# Side-chain chemistry of a minibinder against a GspE N-terminal domain

A surface that mixes aliphatic side chains with amides and charged groups poses a double problem: a binder must cover the nonpolar atoms without leaving the polar ones unpaired. Here that surface belongs to the type II secretion system protein GspE N-terminal domain-containing protein from unclassified Candidatus Melainabacteria.

Target sequence: MTTKKYLLGEILISLGVLTEVQLNLALKKQEEMDAQGKEHKPIGQILLEHGFISPNDLIEAIKIQTKQKEPI

Starting 89-residue minibinder: EEKEEEEEDEEDEEALKKAIKKVIKKKEKLIEKYEKVEKKLKKMEDDDDDDEEKKKKYKKMIFKFIKKLIENAELLDELFEKNEEEEEQ

Modelled complex:
């Protein structure tokens, strides 16, 4: 089983607006903030704050996320 | 207390599917609100409207909806992952 913890990030990569390196950097920053006891930030917020994606890119991925419920 | 009472597998599966549906409905409403405000801001920019206070207000609304959509998306990813684990067993 592949890890699908951040399906939204995978959708953004599929759209060609995010790279795997950028997603991994954001995930590591999220983990560091959580480990330091800071307020949890969703991965999408971190991606926007670092300028890796635009608000429009994010909304498009969010619309696709609803369609990810497939039989297998 | 309440957490201990929610250990039944069949109830958890139905509750999970209901939660997914609710999160999706909320997502759709948030997207609609975001698109309405984004369209208004774009129209002001296309018209070279110089009411900077109104543009700032729309930008704040857009940011608020985006933040809520991001939180919604993270929750939905977690719910989808849980649902897939149950279907594999």
């Amino acid at each position: 089983m592949t890890t699908k913890k951040y399906l939204l990030g995978e959708i953004l990569i599929s759209l060609g607006v995010l790279t795997e390196v950028q997603l991994n950097l954001a995930l590591k920053k999220q983990e560091e903030m959580d480990a330091q006891g800071k307020e949890h930030k969703p991965i999408g917020q971190i991606l926007l704050e670092h300028g890796f994606i635009s608000p429009n890119d994010l909304i498009e991925a969010i619309k696709i996320q609803t369609k990810q419920k497939e039989p297998i | 207390e309440e957490k201990e009472e929610e250990e039944e597998d069949e109830e958890d599966e139905e509750a999970l599917k209901k939660a997914i549906k609710k999160v999706i409905k909320k997502k759709e409403k948030l997207i609609e609100k975001y698109e309405k405000v984004e369209k208004k801001l774009k129209k002001m920019e296309d018209d070279d409207d110089d009411d900077e206070e109104k543009k700032k207000k729309y930008k704040k609304m857009i940011f608020k909806f985006i933040k809520k959509l991001i939180e919604n998306a993270e929750l939905l990813d977690e719910l989808f992952e849980k649902n897939e684990e149950e279907e594999e067993q």

All structures and outcomes here come from computational prediction, not from measurement. Each step mutates the working design, the best binder so far. Target residues are identified as such; all others belong to the binder.

## 1. I70K + E87G

In helix 2, Ile70 rests against target Pro42, Gly44, Gln45 and Leu58, while Glu87 grazes target Lys69. The pair is predicted to destabilize the complex severely and is discarded. No reliable binding geometry emerges, plausibly because lysine brings a charge into a largely nonpolar site.

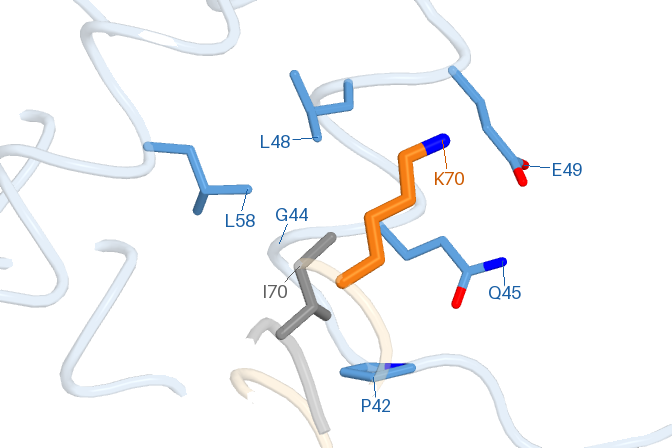
I70K near target Pro42, Gly44, Gln45 and Leu58, with the old side chain gray, the new one orange and target residues blue. Only one of the repeated predictions is pictured each time, with dashes for its possible hydrogen bonds; only those that persist from model to model count as bonds in the text.

## 2. F80L + N83D + E88Y

Phe80 lies against target Lys69, Asn83 brushes it, and Glu88 has no lasting contact. Predicted binding is essentially unchanged, so the working design stands. Leu80 keeps the packing and Asp83 forms a salt bridge to that lysine, perhaps too exposed to add much.

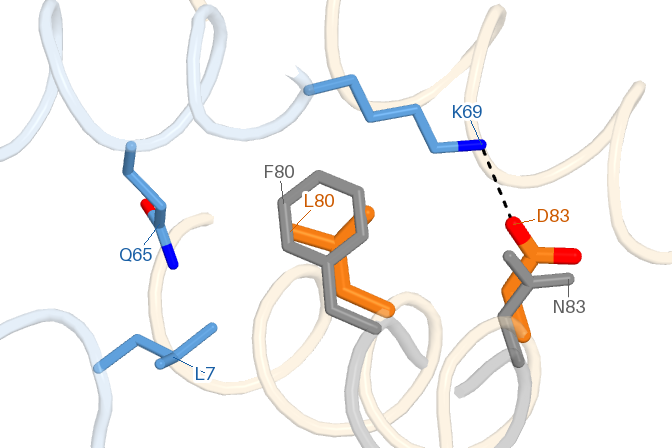
F80L + N83D beside target Leu7, Gln65 and Lys69.

## 3. K21R + E78K

Neither Lys21 in helix 1 nor Glu78 in helix 2 steadily engages the target. The mutations are predicted to leave binding much as it was and are not kept. Both replacements also stay clear of the target.

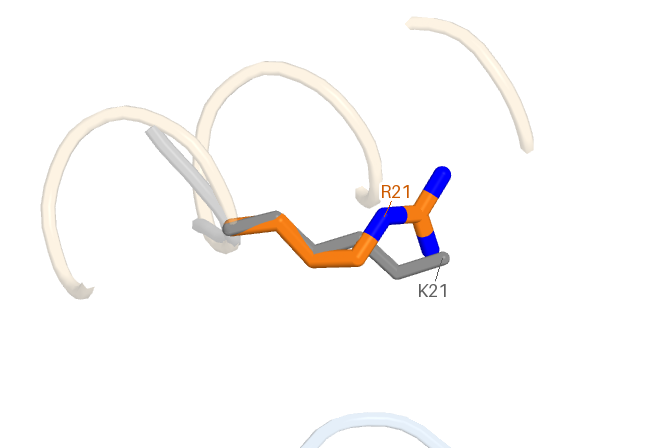
K21R, with no target residue near enough to show.

## 4. K27Q + A73S + E84A

Lys27 in helix 1 hydrogen-bonds to target Gln65, Thr66 and the Ile62 backbone. The Ala73 backbone bonds to target Gln65, and Glu84 has no partner. This combination is predicted to strengthen binding and becomes the working design.

Gln27 trades its predecessor's bonds for packing against target Thr66, while Ala84 remains free. Ser73 adds contact with target Ile62 and further hydrogen bonding to target Gln65. A small hydroxyl group may suit this mixed environment, though its contribution is not isolated.

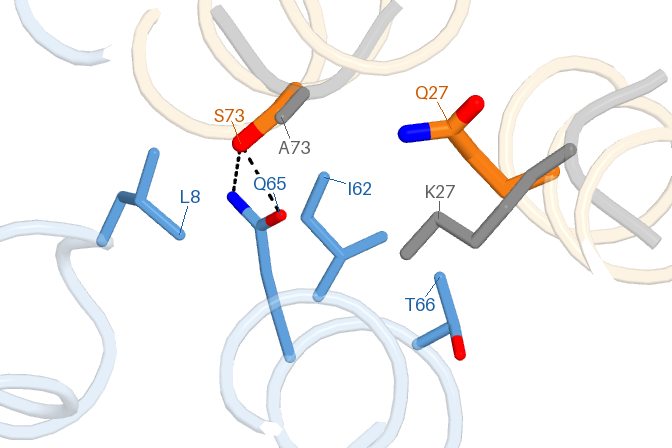
K27Q + A73S with target Leu8, Ile62, Gln65 and Thr66.

## 5. E74Y + L76M + E87M

Glu74 hydrogen-bonds to target His40 and lies against target Pro42, Leu76 meets target Gln65, and Glu87 is unengaged. The step is predicted to diminish binding and is dropped. Met76 reaches target Thr66 as well, and Met87 finds no partner. Tyr74 keeps the proline contact but loses the histidine, a likely source of the penalty.

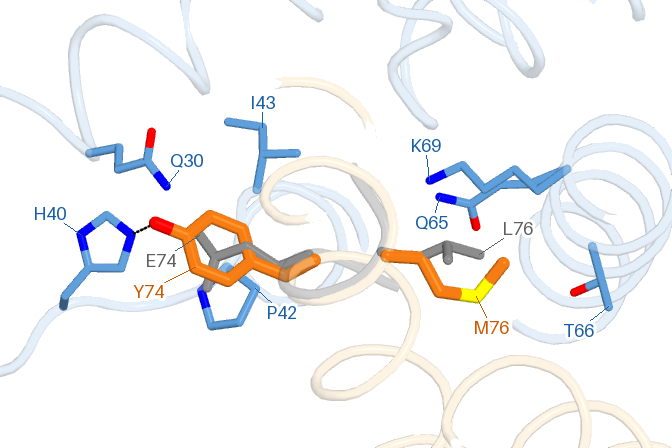
E74Y + L76M near target His40, Pro42, Gln65 and Thr66.

## 6. L69S + I70R

Leu69 covers target Ile62, beside Ile70 in the patch around target Pro42 and Leu58. Predicted binding weakens sharply, and neither mutation is retained. Ser69 scarcely reaches the isoleucine, and Arg70 hydrogen-bonds to target Gln45 but leaves target Pro42 and Gly44. The new bond probably cannot repay the lost nonpolar packing.

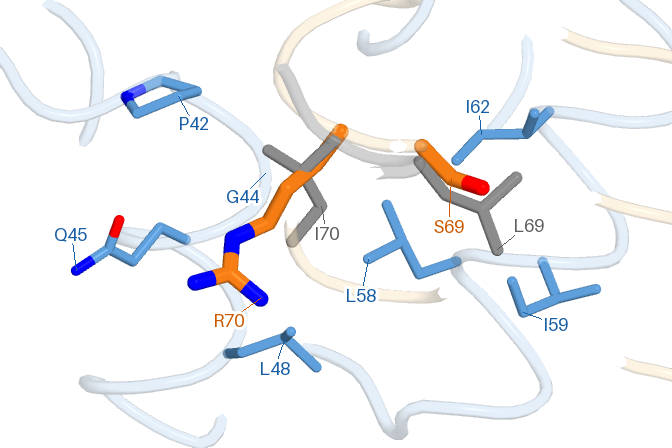
L69S + I70R among target Pro42, Gln45, Leu58 and Ile62.

## 7. K17R + E35D + E81R

Glu35 in helix 1 pairs with target Lys63, whereas Lys17 and Glu81 lack steady contacts. Together the mutations are predicted to stabilize the complex, and all carry forward. Asp35 preserves the salt bridge, Arg17 skims target Glu70, and Arg81 lies against target Leu7. With Ile31 also reaching target Thr66, broader packing may explain the gain.

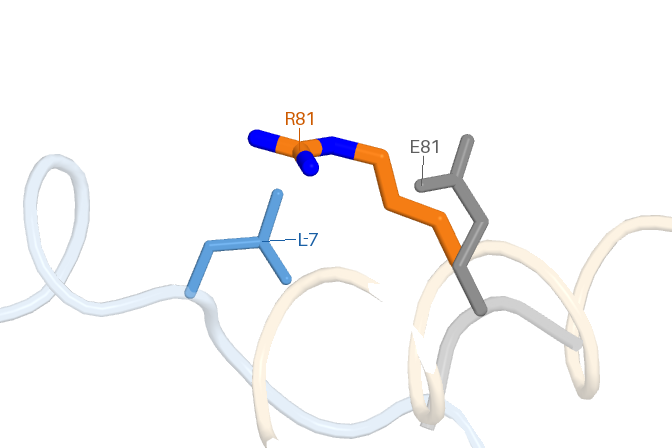
E81R beside target Leu7.

## 8. D12L + L69I + E87Q

Asp12 is off the interface, Leu69 contacts target Ile62, and Glu87 now hydrogen-bonds to target Thr3. Predicted stability hardly moves, and the step is set aside. Leu12 stays free, Gln87 loses the bond, and Ile69 spans target Ile59 and Ile62, suggesting that either aliphatic isomer fits.

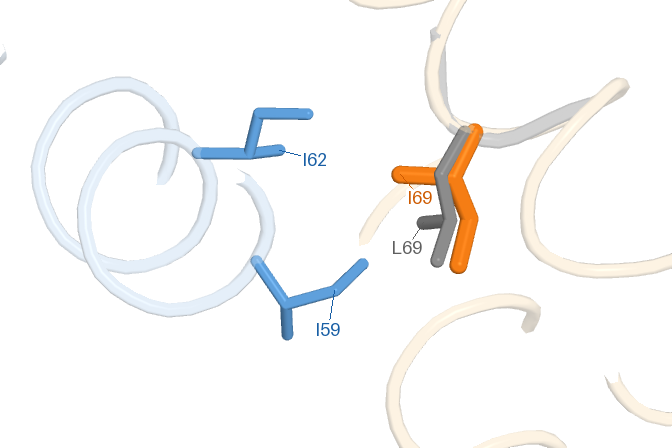
L69I with target Ile59 and Ile62.

## 9. S73G + F80H

Ser73 engages target Ile62 and Gln65, while Phe80 now leans on target Lys5. These mutations are predicted to weaken binding and are rejected. Gly73 retains only the backbone bond to the glutamine, and His80 shifts to target Pro71. Lost side-chain contacts and glycine's low helix propensity may both contribute.

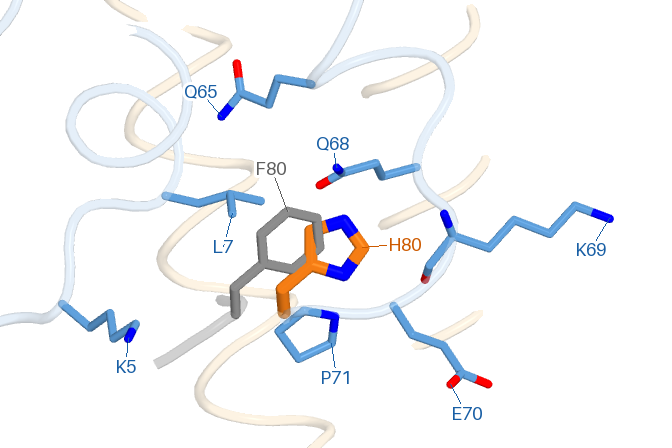
F80H near target Lys5, Leu7 and Pro71.

## 10. R17A + S73E + L76M

Arg17 lightly touches target Glu70, and Ser73 and Leu76 both meet target Gln65. The set is predicted to diminish binding greatly and is discarded. Ala17 loses contact, while Met76 stays on the glutamine. Glu73 presses against target Leu8, Ile62 and Gln65, and Asp77 loses its bonds to target Gln65 and the Leu8 backbone. The larger, charged residue may displace this nearby aspartate.

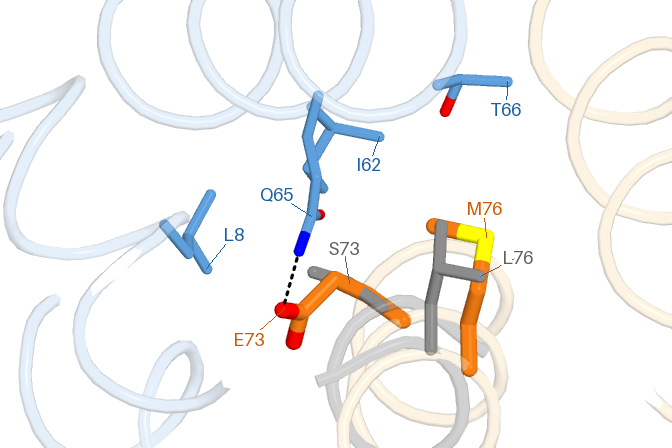
S73E + L76M among target Leu8, Ile62, Gln65 and Thr66.

## 11. I66L + E87L + E88A

Ile66 in helix 2 loosely borders target Leu48, Pro55, Leu58 and Ile59. Glu87 bonds to target Thr3, and Glu88 is free. The predicted effect is neutral, so nothing is adopted. Leu66 settles against target Pro55, perhaps offsetting the lost bond, as neither Leu87 nor Ala88 makes steady contact.

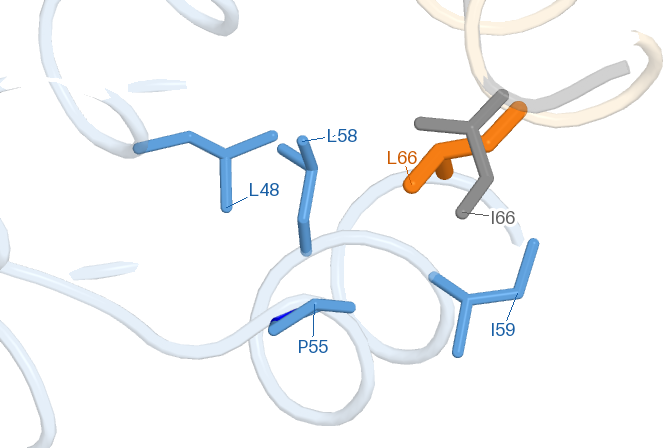
I66L beside target Leu48, Pro55, Leu58 and Ile59.

## 12. L76M + N83L

Leu76 rests on target Gln65, and Asn83 grazes target Thr3. The pair is predicted to boost binding and enters the working design. Flexible Met76 extends to target Thr66, while Leu83 has no steady contact but may favor the helix. L76M also appears in steps 5 and 10, which suggests that its companions cause those losses.

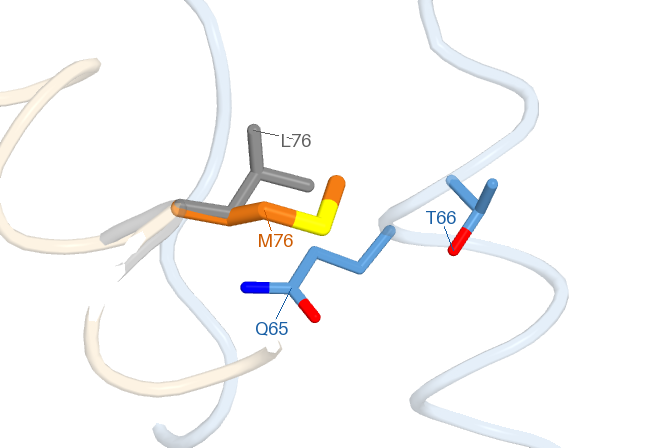
L76M with target Gln65 and Thr66.

## 13. E28I + D35E + I70V

Glu28 brushes target Thr66, Asp35 pairs with target Lys63, and Ile70 covers target Pro42, Gly44, Gln45 and Leu58. The step is predicted to destabilize the complex and is not kept. Ile28 and Glu35 reproduce the earlier contacts, but Val70 no longer reaches target Gln45 and may underfill the site.

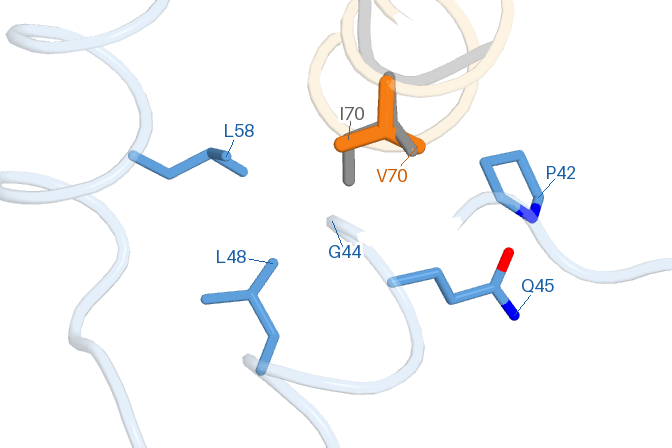
I70V near target Pro42, Gly44, Gln45 and Leu58.

## 14. K21E + E28S + S73Y

Lys21 is unengaged, Glu28 just reaches target Thr66, and Ser73 sits against target Ile62 and Gln65. The mutations are predicted to weaken binding drastically and are dropped. The complex cannot be modelled confidently, so contacts offer no explanation, but tyrosine may be too bulky for position 73.

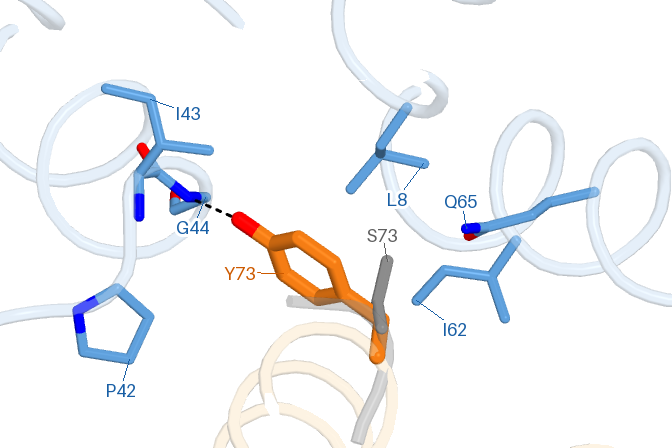
S73Y among target Leu8, Ile43, Ile62 and Gln65.

## 15. I24K + F80Y + E87L

Ile24 in helix 1 skims target Thr66, Phe80 contacts target Lys5 and Leu7, and Glu87 currently has no partner. The combination is predicted to strengthen binding and is carried forward.

Lys24 hydrogen-bonds to the backbone of target Thr66 and Gln68 and forms a salt bridge with target Glu70. Tyr80 bonds to the same glutamate and lies against target Tyr6, while Leu87 meets target Met1. The new donors plausibly secure the target's C-terminal loop, though no single mutation can be credited.

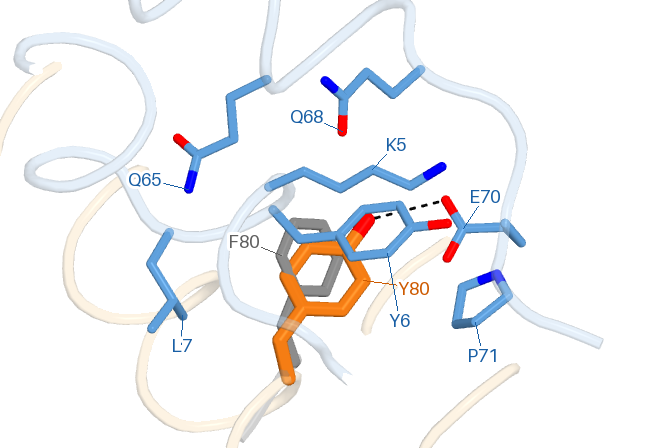
F80Y near target Lys5, Tyr6, Leu7 and Glu70.

## 16. A19K + K21R + E74D

Ala19 and Lys21 lack partners, while Glu74 bonds to target Gln30, His40 and the Ile43 backbone. Predicted binding stays level, and the working design stands. Lys19 is free, and the shorter Asp74 keeps only target His40 and Pro42. Arg21 and Arg17 pair with target Glu70 as Lys24 and Tyr80 lose their bonds to it, apparently an even exchange overall.

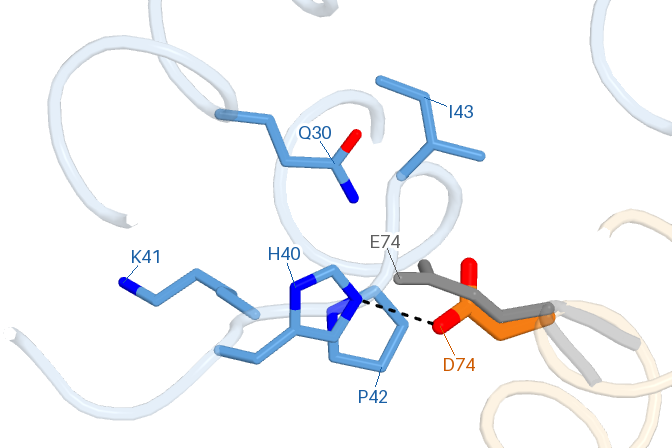
E74D with target Gln30, His40, Pro42 and Ile43.

## 17. D12K + V23A + I66L

Asp12 and Val23 make no lasting contact, and Ile66 lies loosely near target Pro55. The complex is predicted to be about as stable as before, and the step is not retained. Lys12 and Ala23 remain unengaged. Leu66 again meets the proline, but Lys24 loses target Thr66, possibly cancelling any benefit.

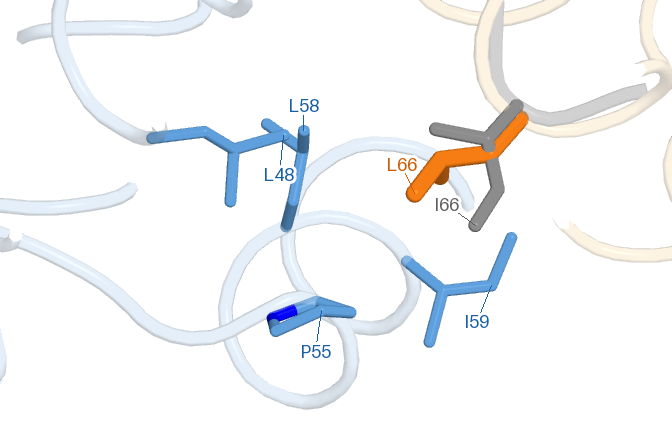
I66L near target Leu48, Pro55, Leu58 and Ile59.

## 18. D35V + I70F

Asp35 holds the salt bridge to target Lys63, and Ile70 occupies the patch around target Pro42 and Leu58. The pair is predicted to destabilize the complex strongly and is rejected. Val35 loses the bridge, while Phe70 keeps the patch and adds target Leu48. The missing charge pair, aromatic crowding or both may outweigh that extra contact.

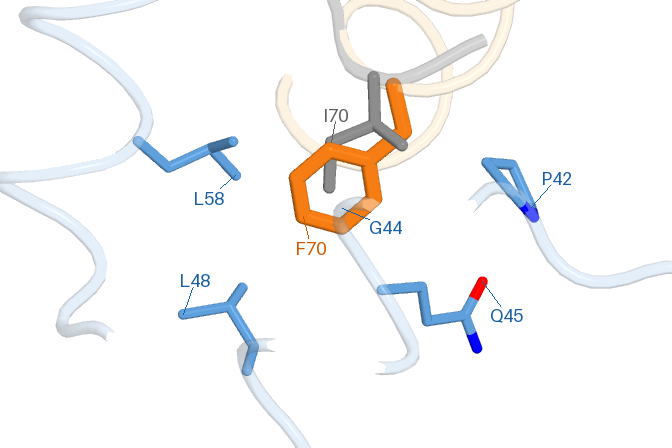
I70F among target Pro42, Gln45, Leu48 and Leu58.

## 19. K21R + D50K + E74D

Lys21 and the loop residue Asp50 are unengaged, and Glu74 bonds to target Gln30, His40 and Ile43. No appreciable change in binding is predicted, so none is kept. Lys50 stays free, and Asp74 retains target His40 and Pro42. As in step 16, Arg21 and Arg17 replace Lys24 in pairing with target Glu70, suggesting that added cations merely compete there.

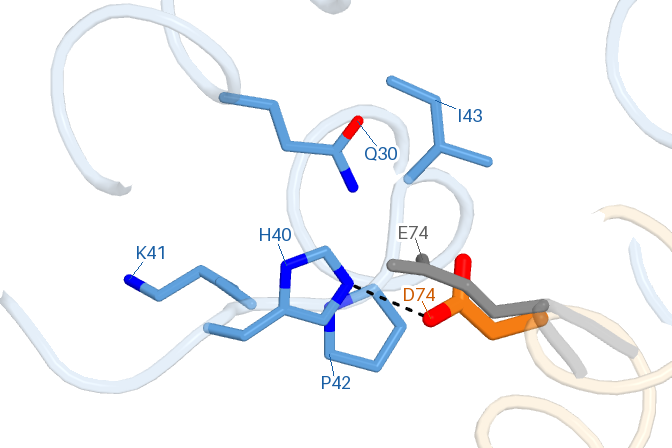
E74D beside target Gln30, His40, Pro42 and Ile43.

## What this target wants from a binder

The best design comes from step 15 and also carries the mutations of steps 4, 7 and 12. It is predicted to bind far better than the starting design, with a confidently modelled interface.

Final sequence: EEKEEEEEDEEDEEALRKAIKKVKKKQEKLIEKYDKVEKKLKKMEDDDDDDEEKKKKYKKMIFKFIKKLIENSELMDELYRKLAEELEQ

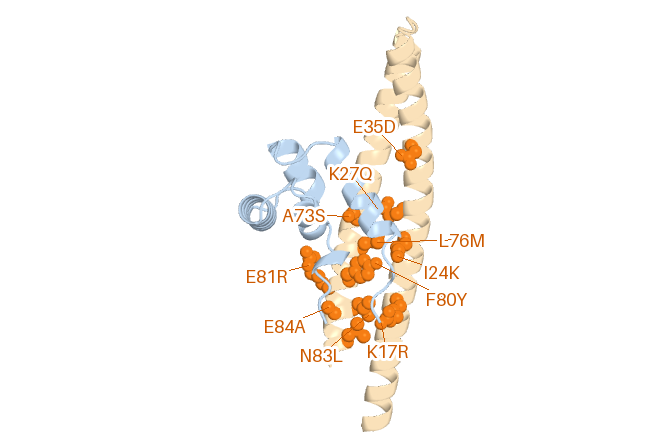
The final complex, with the target pale blue, the binder pale orange and side chains that differ from the start as orange spheres.

The predictions favor an aliphatic center on helix 2: isoleucine at position 70 against target Pro42, Gly44, Gln45 and Leu58, and leucine or isoleucine at 69 against target Ile62. Beside it they favor a small serine at 73 for target Gln65, an acid at 74 for target His40, and Asp77 bonded to target Gln65 and the Leu8 backbone.

Around this center, the favored design pairs an acid at 35 with target Lys63 and directs Lys24 and Tyr80 toward target Glu70. Gln27, Ile31, Tyr34, Met76 and Arg81 extend the packing.

Because the mutations come in groups, individual preferences remain inferences. The predictions argue against charged, aromatic or smaller residues at 70, against glycine, glutamate or tyrosine at 73, and against removing the acids at 35 and 74.